Changing a minibinder against a bacterial Gfo/Idh/MocA family protein

The target is a bacterial protein of the Gfo/Idh/MocA family, possibly a single domain of it. Its site is largely hydrophobic and spans helices, strands and neighbouring loops.

Target sequence: MEKIKVGIIGTGFIGPTHIEAIRRLGFVEVYALAGSSQDLAEEKAAKLGIQNAYGDYREMLKNKEIQVVHNCTPNHLHFEINRDIILAGKLPLMKD

Starting minibinder, 64 residues: PTLADYVYEQMDKKVKKDPSYRIIDVKKADEDGNPVLYFALYKRVGDIEYLIAHVPFTAEELSQ

Structure prediction before any mutation:
Amino acid sequence: MEKIKVGIIGTGFIGPTHIEAIRRLGFVEVYALAGSSQDLAEEKAAKLGIQNAYGDYREMLKNKEIQVVHNCTPNHLHFEINRDIILAGKLPLMKD
Amino acid sequence: PTLADYVYEQMDKKVKKDPSYRIIDVKKADEDGNPVLYFALYKRVGDIEYLIAHVPFTAEELSQ
């Protein structure tokens, strides 16, 4: 009944197949998407049917509805972003 | 508290609320042979467990 609300950081790797796979789980809602600019994040979120778009992932992390954050960024940003996710009281999921 | 303490606290909240969740910590070596500790949260649905969260820490990162 209660779904896990997920935010995604990183627009370059995320596509319809990835989002469809997450949604098929039935217990996960793809709630937010963050990218490097507001306009690009909004465009991608609209194409993927994602309700909330952010041009700065730090703003997304302020959203208290989000419990888990998929970190889909380049390797050199992983720890910095994971640390911010953790300190915001959320759980990172590192994608391959 | 360390970053790992925060991660465990958040994972434990889910397990206490819903026993279909399970926490695993796994020690692995990276490509260079350096130890990495992973904290993972799984959710069981039927006969399958799904990875919900996955947080790697190097030894240096564990102290932060």

The binder's first helix lies against target Phe79, Arg83, Ile86, Leu87 and Leu91. Its third strand pairs with the backbone of target Pro92 and Met94, and its sheet also reaches target Ile4 and Phe27.

All structures and binding outcomes here are computed rather than measured. Each round changes the parent sequence, meaning the best design so far.

1. What happens when binder Ile52 changes to Ala? Prediction: The design is more likely to bind, by the model. In the third strand, Ile52 touches target Ile4 and Phe27, whereas Ala keeps only Phe27. Less bulk may let the strand settle more comfortably. Ala52 joins the parent sequence.

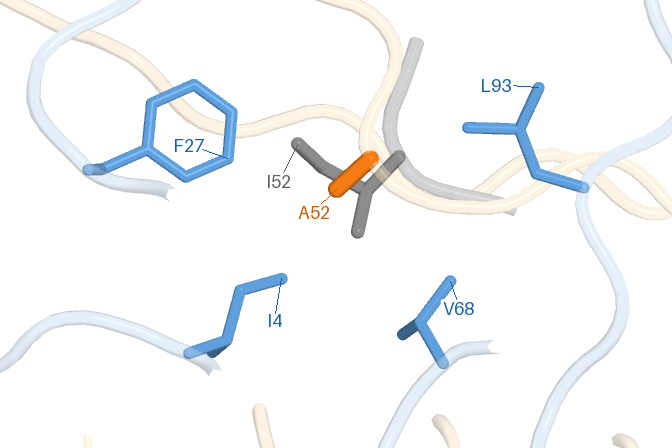
Ile52 to Ala, with the old side chain gray, the new one orange, and target Ile4, Phe27, Val68 and Leu93 blue. Here and below, any dashes link polar atoms that lie close in one sampled model; the description keeps to bonds found in a majority of the models.

2. How does the binder fare with His54 to Tyr and Val55 to Phe? Prediction: It is predicted to bind far worse. His54 makes backbone hydrogen bonds with target Pro92 and Met94, and Val55 rests on that proline. The variant has no reliable placement. Larger rings may disrupt strand pairing, though neither change is tested alone.

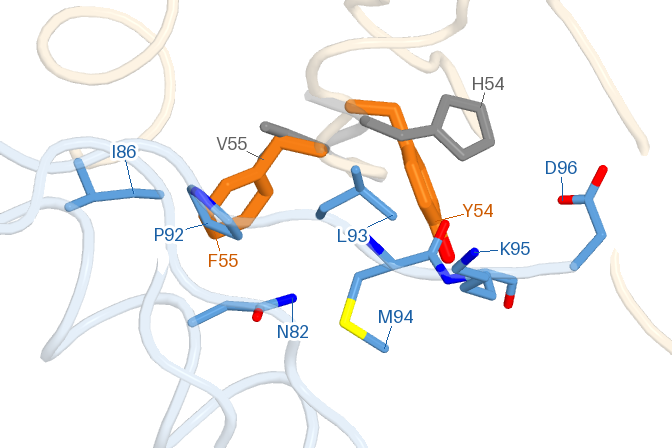
His54 to Tyr and Val55 to Phe, overlaid on the parent pose near target Pro92, Leu93 and Met94.

3. What about binder Val55 to Leu with Phe57 to Tyr? Prediction: The pair is expected to reduce affinity sharply. These third-strand residues meet target Pro92 and Ile86, respectively, and the model cannot place the variant confidently. Extra bulk or the new hydroxyl may fit this nonpolar patch poorly.

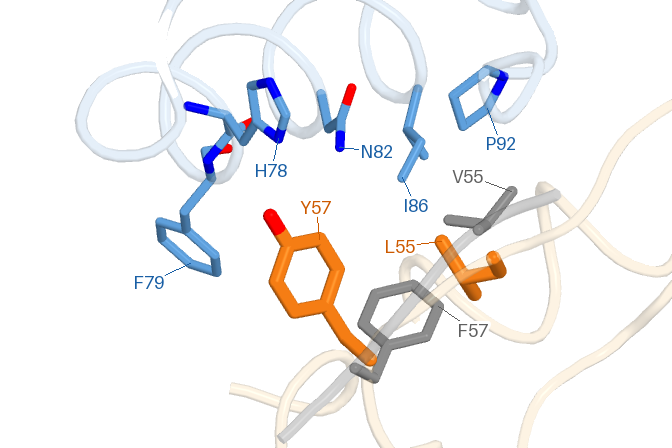
Val55 to Leu and Phe57 to Tyr beside target Phe79, Ile86 and Pro92.

4. What follows from binder Met11 to Tyr? Prediction: Binding is much less likely, by the model. Met11, in the first helix, lies against target Leu91, and Tyr leaves the complex uncertain. A rigid ring perhaps cannot fit where a flexible chain does.

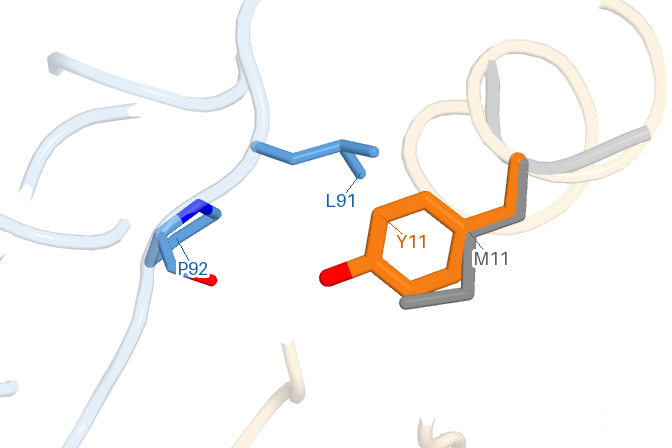
Met11 to Tyr, overlaid on the parent pose near target Leu91 and Pro92.

5. How does binder Val55 to Met fare? Prediction: Much weaker binding is expected. Met loses valine's steady contact with target Pro92, and binder His54 loses its backbone pairing with target Met94. Compact, strand-favoring valine probably helps keep the strands aligned.

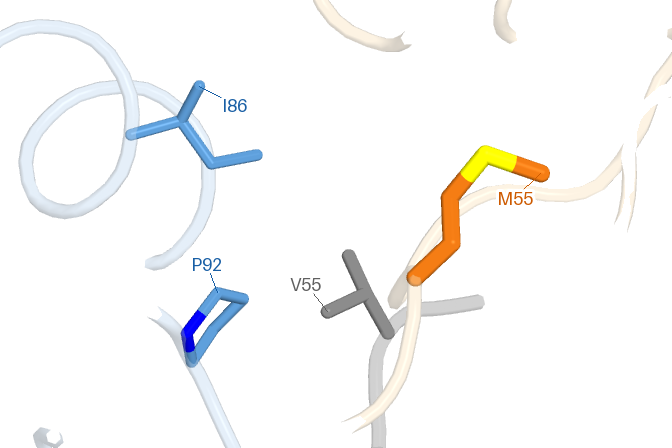
Val55 to Met beside target Ile86 and Pro92.

6. What if binder Leu3 and Leu51 both change to Phe? Prediction: Modelled binding is far worse. First-helix Leu3 nestles among target Phe79, Arg83, Ile86 and Leu87, while third-strand Leu51 only grazes target Leu93. No dependable arrangement emerges afterward. Crowding at position 3 is plausible, but either change could be responsible.

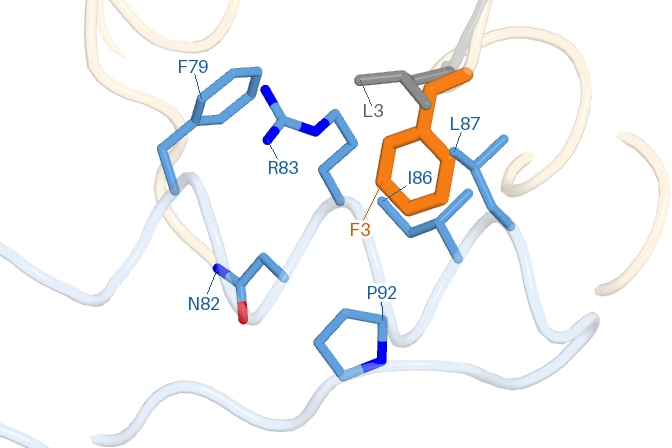
Leu3 to Phe, overlaid on the parent pose near target Phe79, Arg83, Ile86 and Leu87.

7. What does binder Glu61 to Ile do? Prediction: It is expected to reduce affinity greatly. Glu61, in the second helix, leans on target Phe79; with Ile, the binder's position is unresolved. Branching near the backbone may suit this short helix poorly, despite the added hydrophobicity.

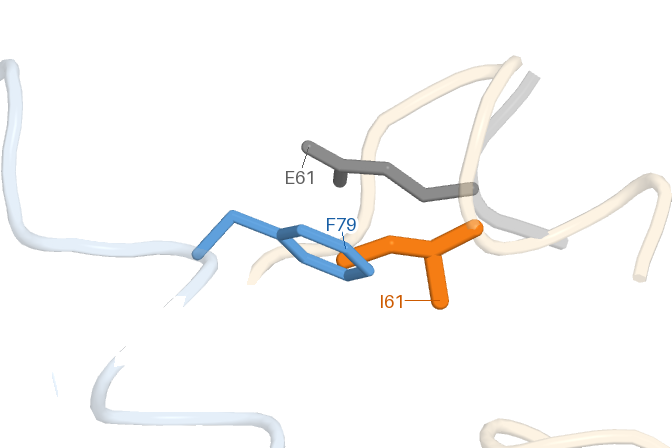
Glu61 to Ile, overlaid on the parent pose near target Phe79.

8. What comes of binder Leu41 to Arg? Prediction: The design is far less likely to bind, by the model. Second-strand Leu41 merely brushes target Leu91, yet the variant cannot be placed reliably. A charge here may disturb the binder's own packing.

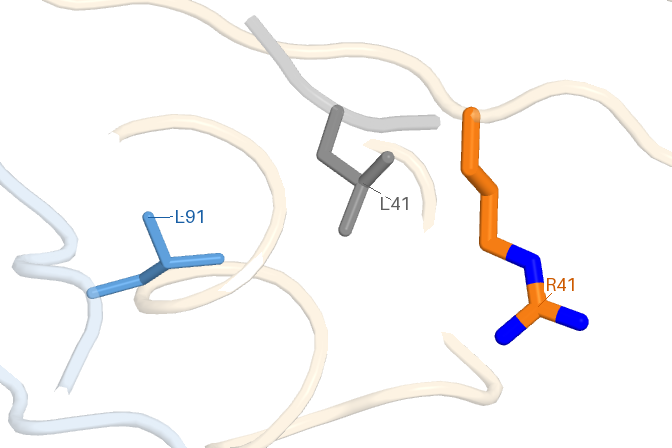
Leu41 to Arg, overlaid on the parent pose near target Leu91.

9. How about binder Lys43 to Tyr? Prediction: The variant is predicted to bind much worse. Lys43 extends from the second strand onto target Phe27. Tyr could in principle stack on that ring, but no convincing complex forms, so lysine's flexibility or charge may matter.

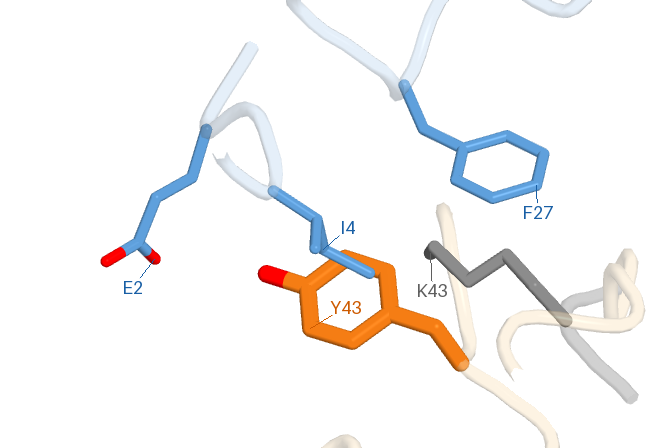
Lys43 to Tyr beside target Glu2, Ile4 and Phe27.

10. What is the effect of binder Phe57 to Val? Prediction: Expected affinity falls steeply. Phe57 covers target Ile86, and the Val variant has no trustworthy placement. The smaller side chain may leave a gap at the interface or within the binder.

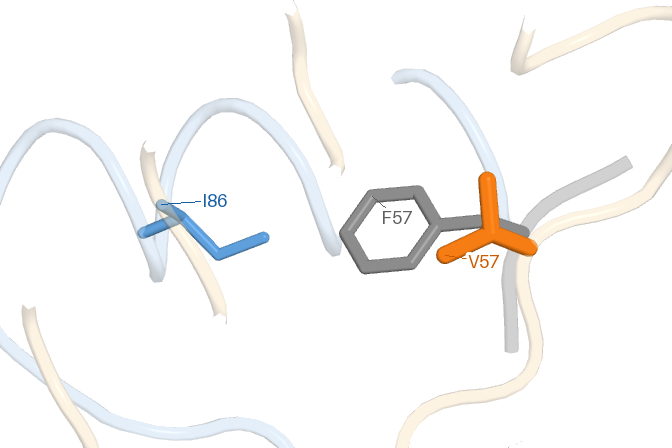
Phe57 to Val beside target Ile86.

11. What if binder Ala52 changes to Leu? Prediction: It is predicted to bind worse. Leu trades alanine's contact with target Phe27 for target Ile4 and Val68. Both Leu and Ile trail Ala, suggesting that bulk here costs more than its contacts return.

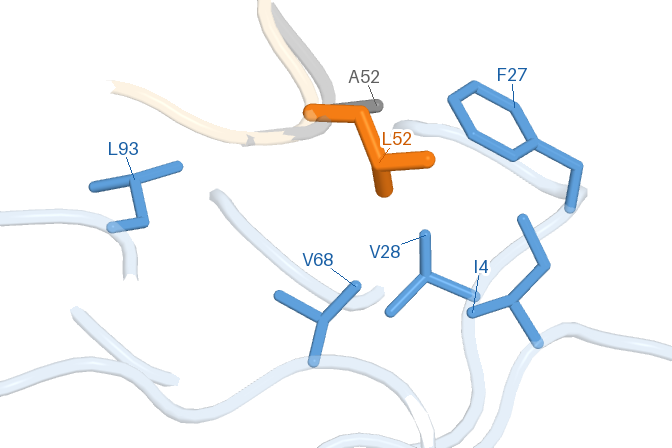
Ala52 to Leu beside target Ile4, Phe27 and Val68.

12. How does binder Lys28 to His turn out? Prediction: Binding is less likely, by the model. First-strand Lys28 just reaches target Asp96, whereas His has no lasting target contact. A weak attraction between opposite charges may be lost.

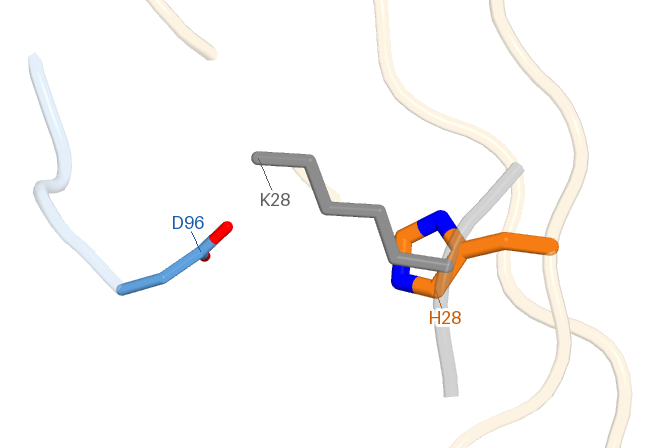
Lys28 to His beside target Asp96.

13. What do binder Ala52 to Pro and Ala53 to Val do together? Prediction: They are expected to reduce affinity severely. The alanines touch target Phe27 and Leu91, respectively, and the variant's docking is uncertain. Proline lacks a backbone amide hydrogen and may distort the strand, although this round cannot separate the changes.

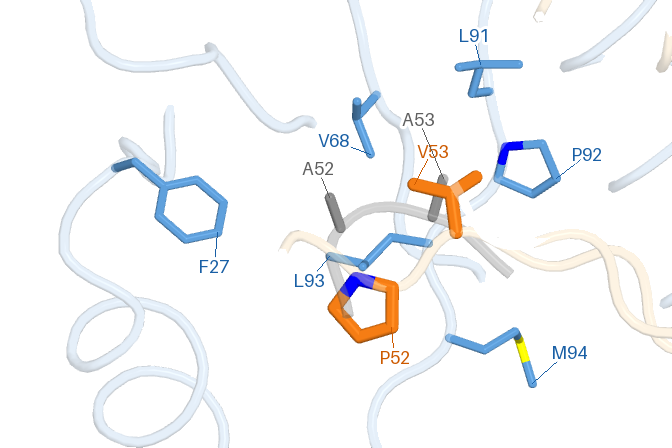
Ala52 to Pro and Ala53 to Val beside target Phe27, Leu91 and Pro92.

14. What results from binder Lys28 to Asn with Glu61 to Leu? Prediction: Far worse binding is predicted. The parent sequence skims target Asp96 and contacts target Phe79 through these residues; the variant finds no clear position. Losing either charge could contribute.

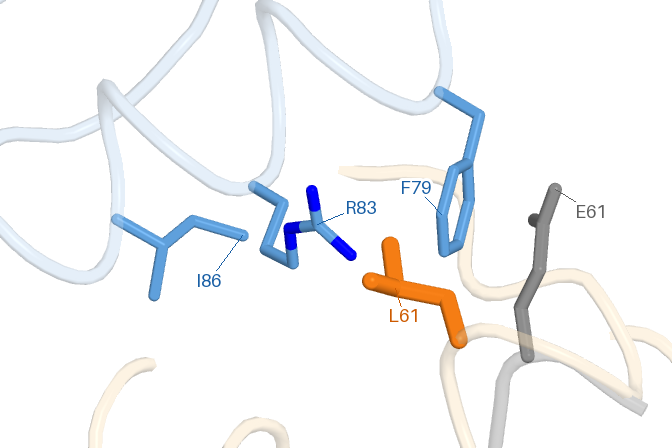
Glu61 to Leu beside target Phe79, Arg83 and Ile86.

15. How does binder Lys43 to Ile compare? Prediction: By the model, it is much less likely to bind. Lysine's contact with target Phe27 gives way to an unresolved complex. Together with Tyr, this suggests that hydrophobic bulk cannot replace a flexible, charged chain here.

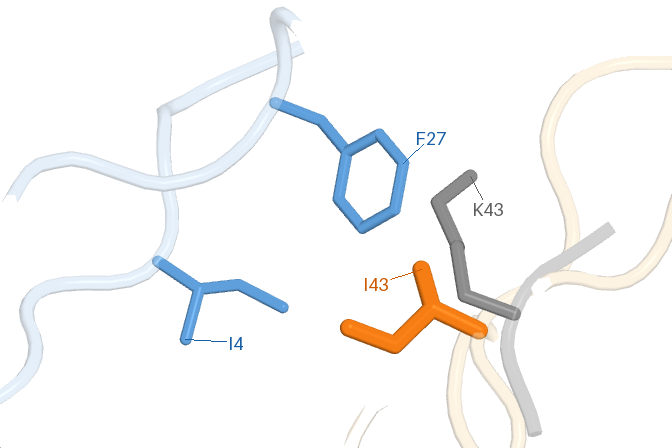
Lys43 to Ile beside target Ile4 and Phe27.

16. What about binder Glu61 to Asn? Prediction: A large loss of affinity is expected. Glu meets target Phe79, while Asn yields no credible docking. Polar and nonpolar replacements alike fare poorly, so glutamate's length and charge may both count.

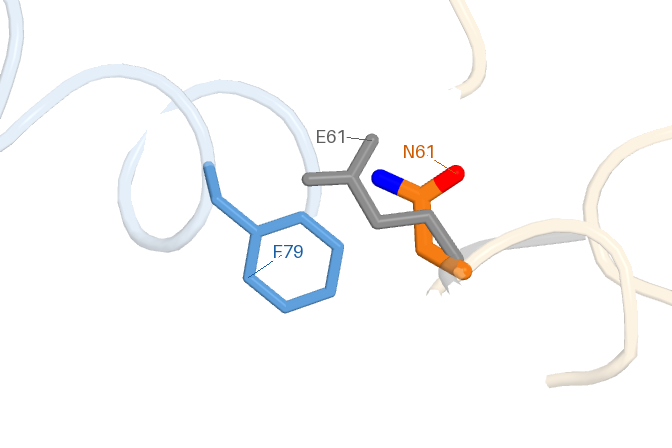
Glu61 to Asn beside target Phe79.

17. What happens with binder Leu3 to Asn and Phe57 to Glu? Prediction: The design is predicted to bind far worse. Both original residues touch target Ile86, and the variant has no assured placement. Polar groups probably suit this greasy surface badly, though their separate effects are unknown.

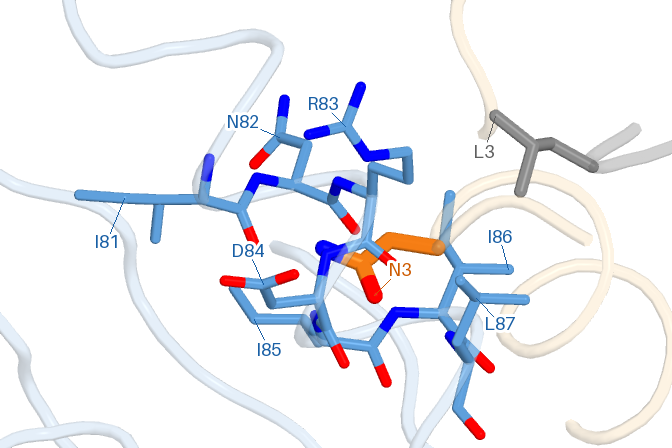
Leu3 to Asn, overlaid on the parent pose near target Arg83, Ile86 and Leu87.

18. How do binder Tyr38 to Glu and Ala53 to Val fare? Prediction: They are expected to reduce affinity. Second-strand position 38 loses its faint touch on target Asp96, which Glu might repel. Val53 still meets target Leu91, now joined by binder Lys14, while binder Tyr6 loses target Leu87. This milder loss with Val53 points toward proline in round 13.

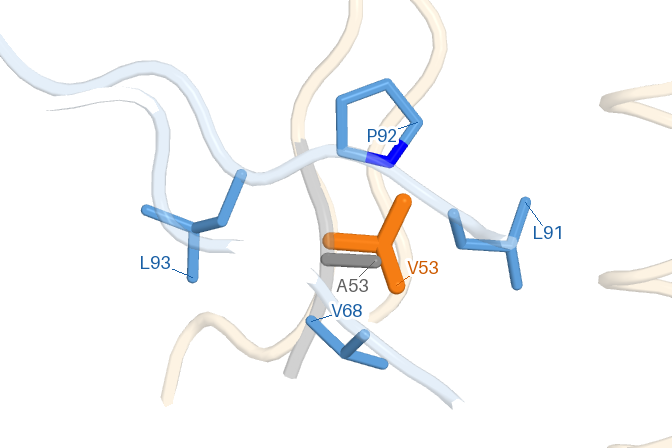
Ala53 to Val beside target Val68, Leu91, Pro92 and Leu93.

19. What follows from binder Tyr6 to Met with Tyr38 to His? Prediction: The pair is expected to enhance affinity. First-helix Met6 retains target Ile86 and Leu87, while His38 gives up the glancing contact with target Asp96. Binder Gln10 gains a hydrogen bond to the target Lys90 backbone, binder Lys14 reaches target Leu91, and binder Val45 meets target Met1. Meanwhile, binder Lys43 and Ala52 leave target Phe27, and binder Phe57 leaves target Ile86. The interface seems to resettle, with neither change separately creditable. Both enter the parent sequence.

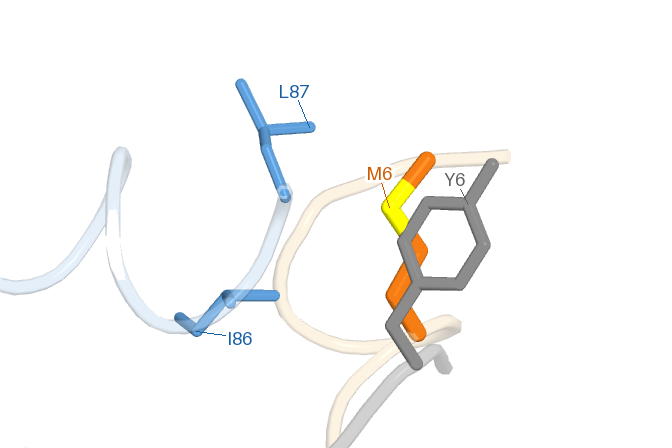
Tyr6 to Met beside target Ile86 and Leu87.

The best design comes from round 19 and combines Tyr6 to Met, Tyr38 to His and Ile52 to Ala. It is predicted to bind better than the start, with a confidently modelled interface.

Final sequence: PTLADMVYEQMDKKVKKDPSYRIIDVKKADEDGNPVLHFALYKRVGDIEYLAAHVPFTAEELSQ

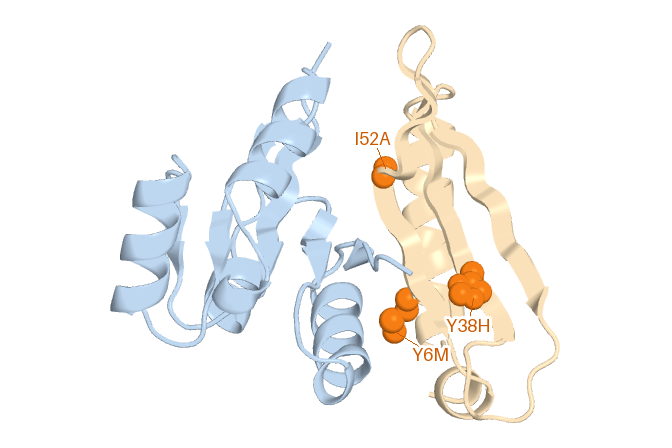
The final complex, with the target pale blue, the binder pale orange and the changed side chains as orange spheres.

The predictions favor aliphatic side chains along the binder's first helix: Leu3, Met6 and Val7 around target Ile86, and Met11 on target Leu91. Polar binder residues Gln10 and Lys14 add hydrogen bonds. In the binder's third strand, they favor backbone pairing through His54, flanked by small Ala52 and Ala53 and compact Val55. Binder Val45, Ile48 and Tyr50 supply hydrophobic cover for target Phe27.

They also favor keeping the binder's charged Lys28, Lys43 and Glu61 and nonpolar Leu41 and Phe57, even where direct contact is slight or absent. They argue against added bulk at binder positions 52 and 55, tyrosine at 11, and swapping a long charged side chain for a hydrophobic one merely because a target ring lies nearby.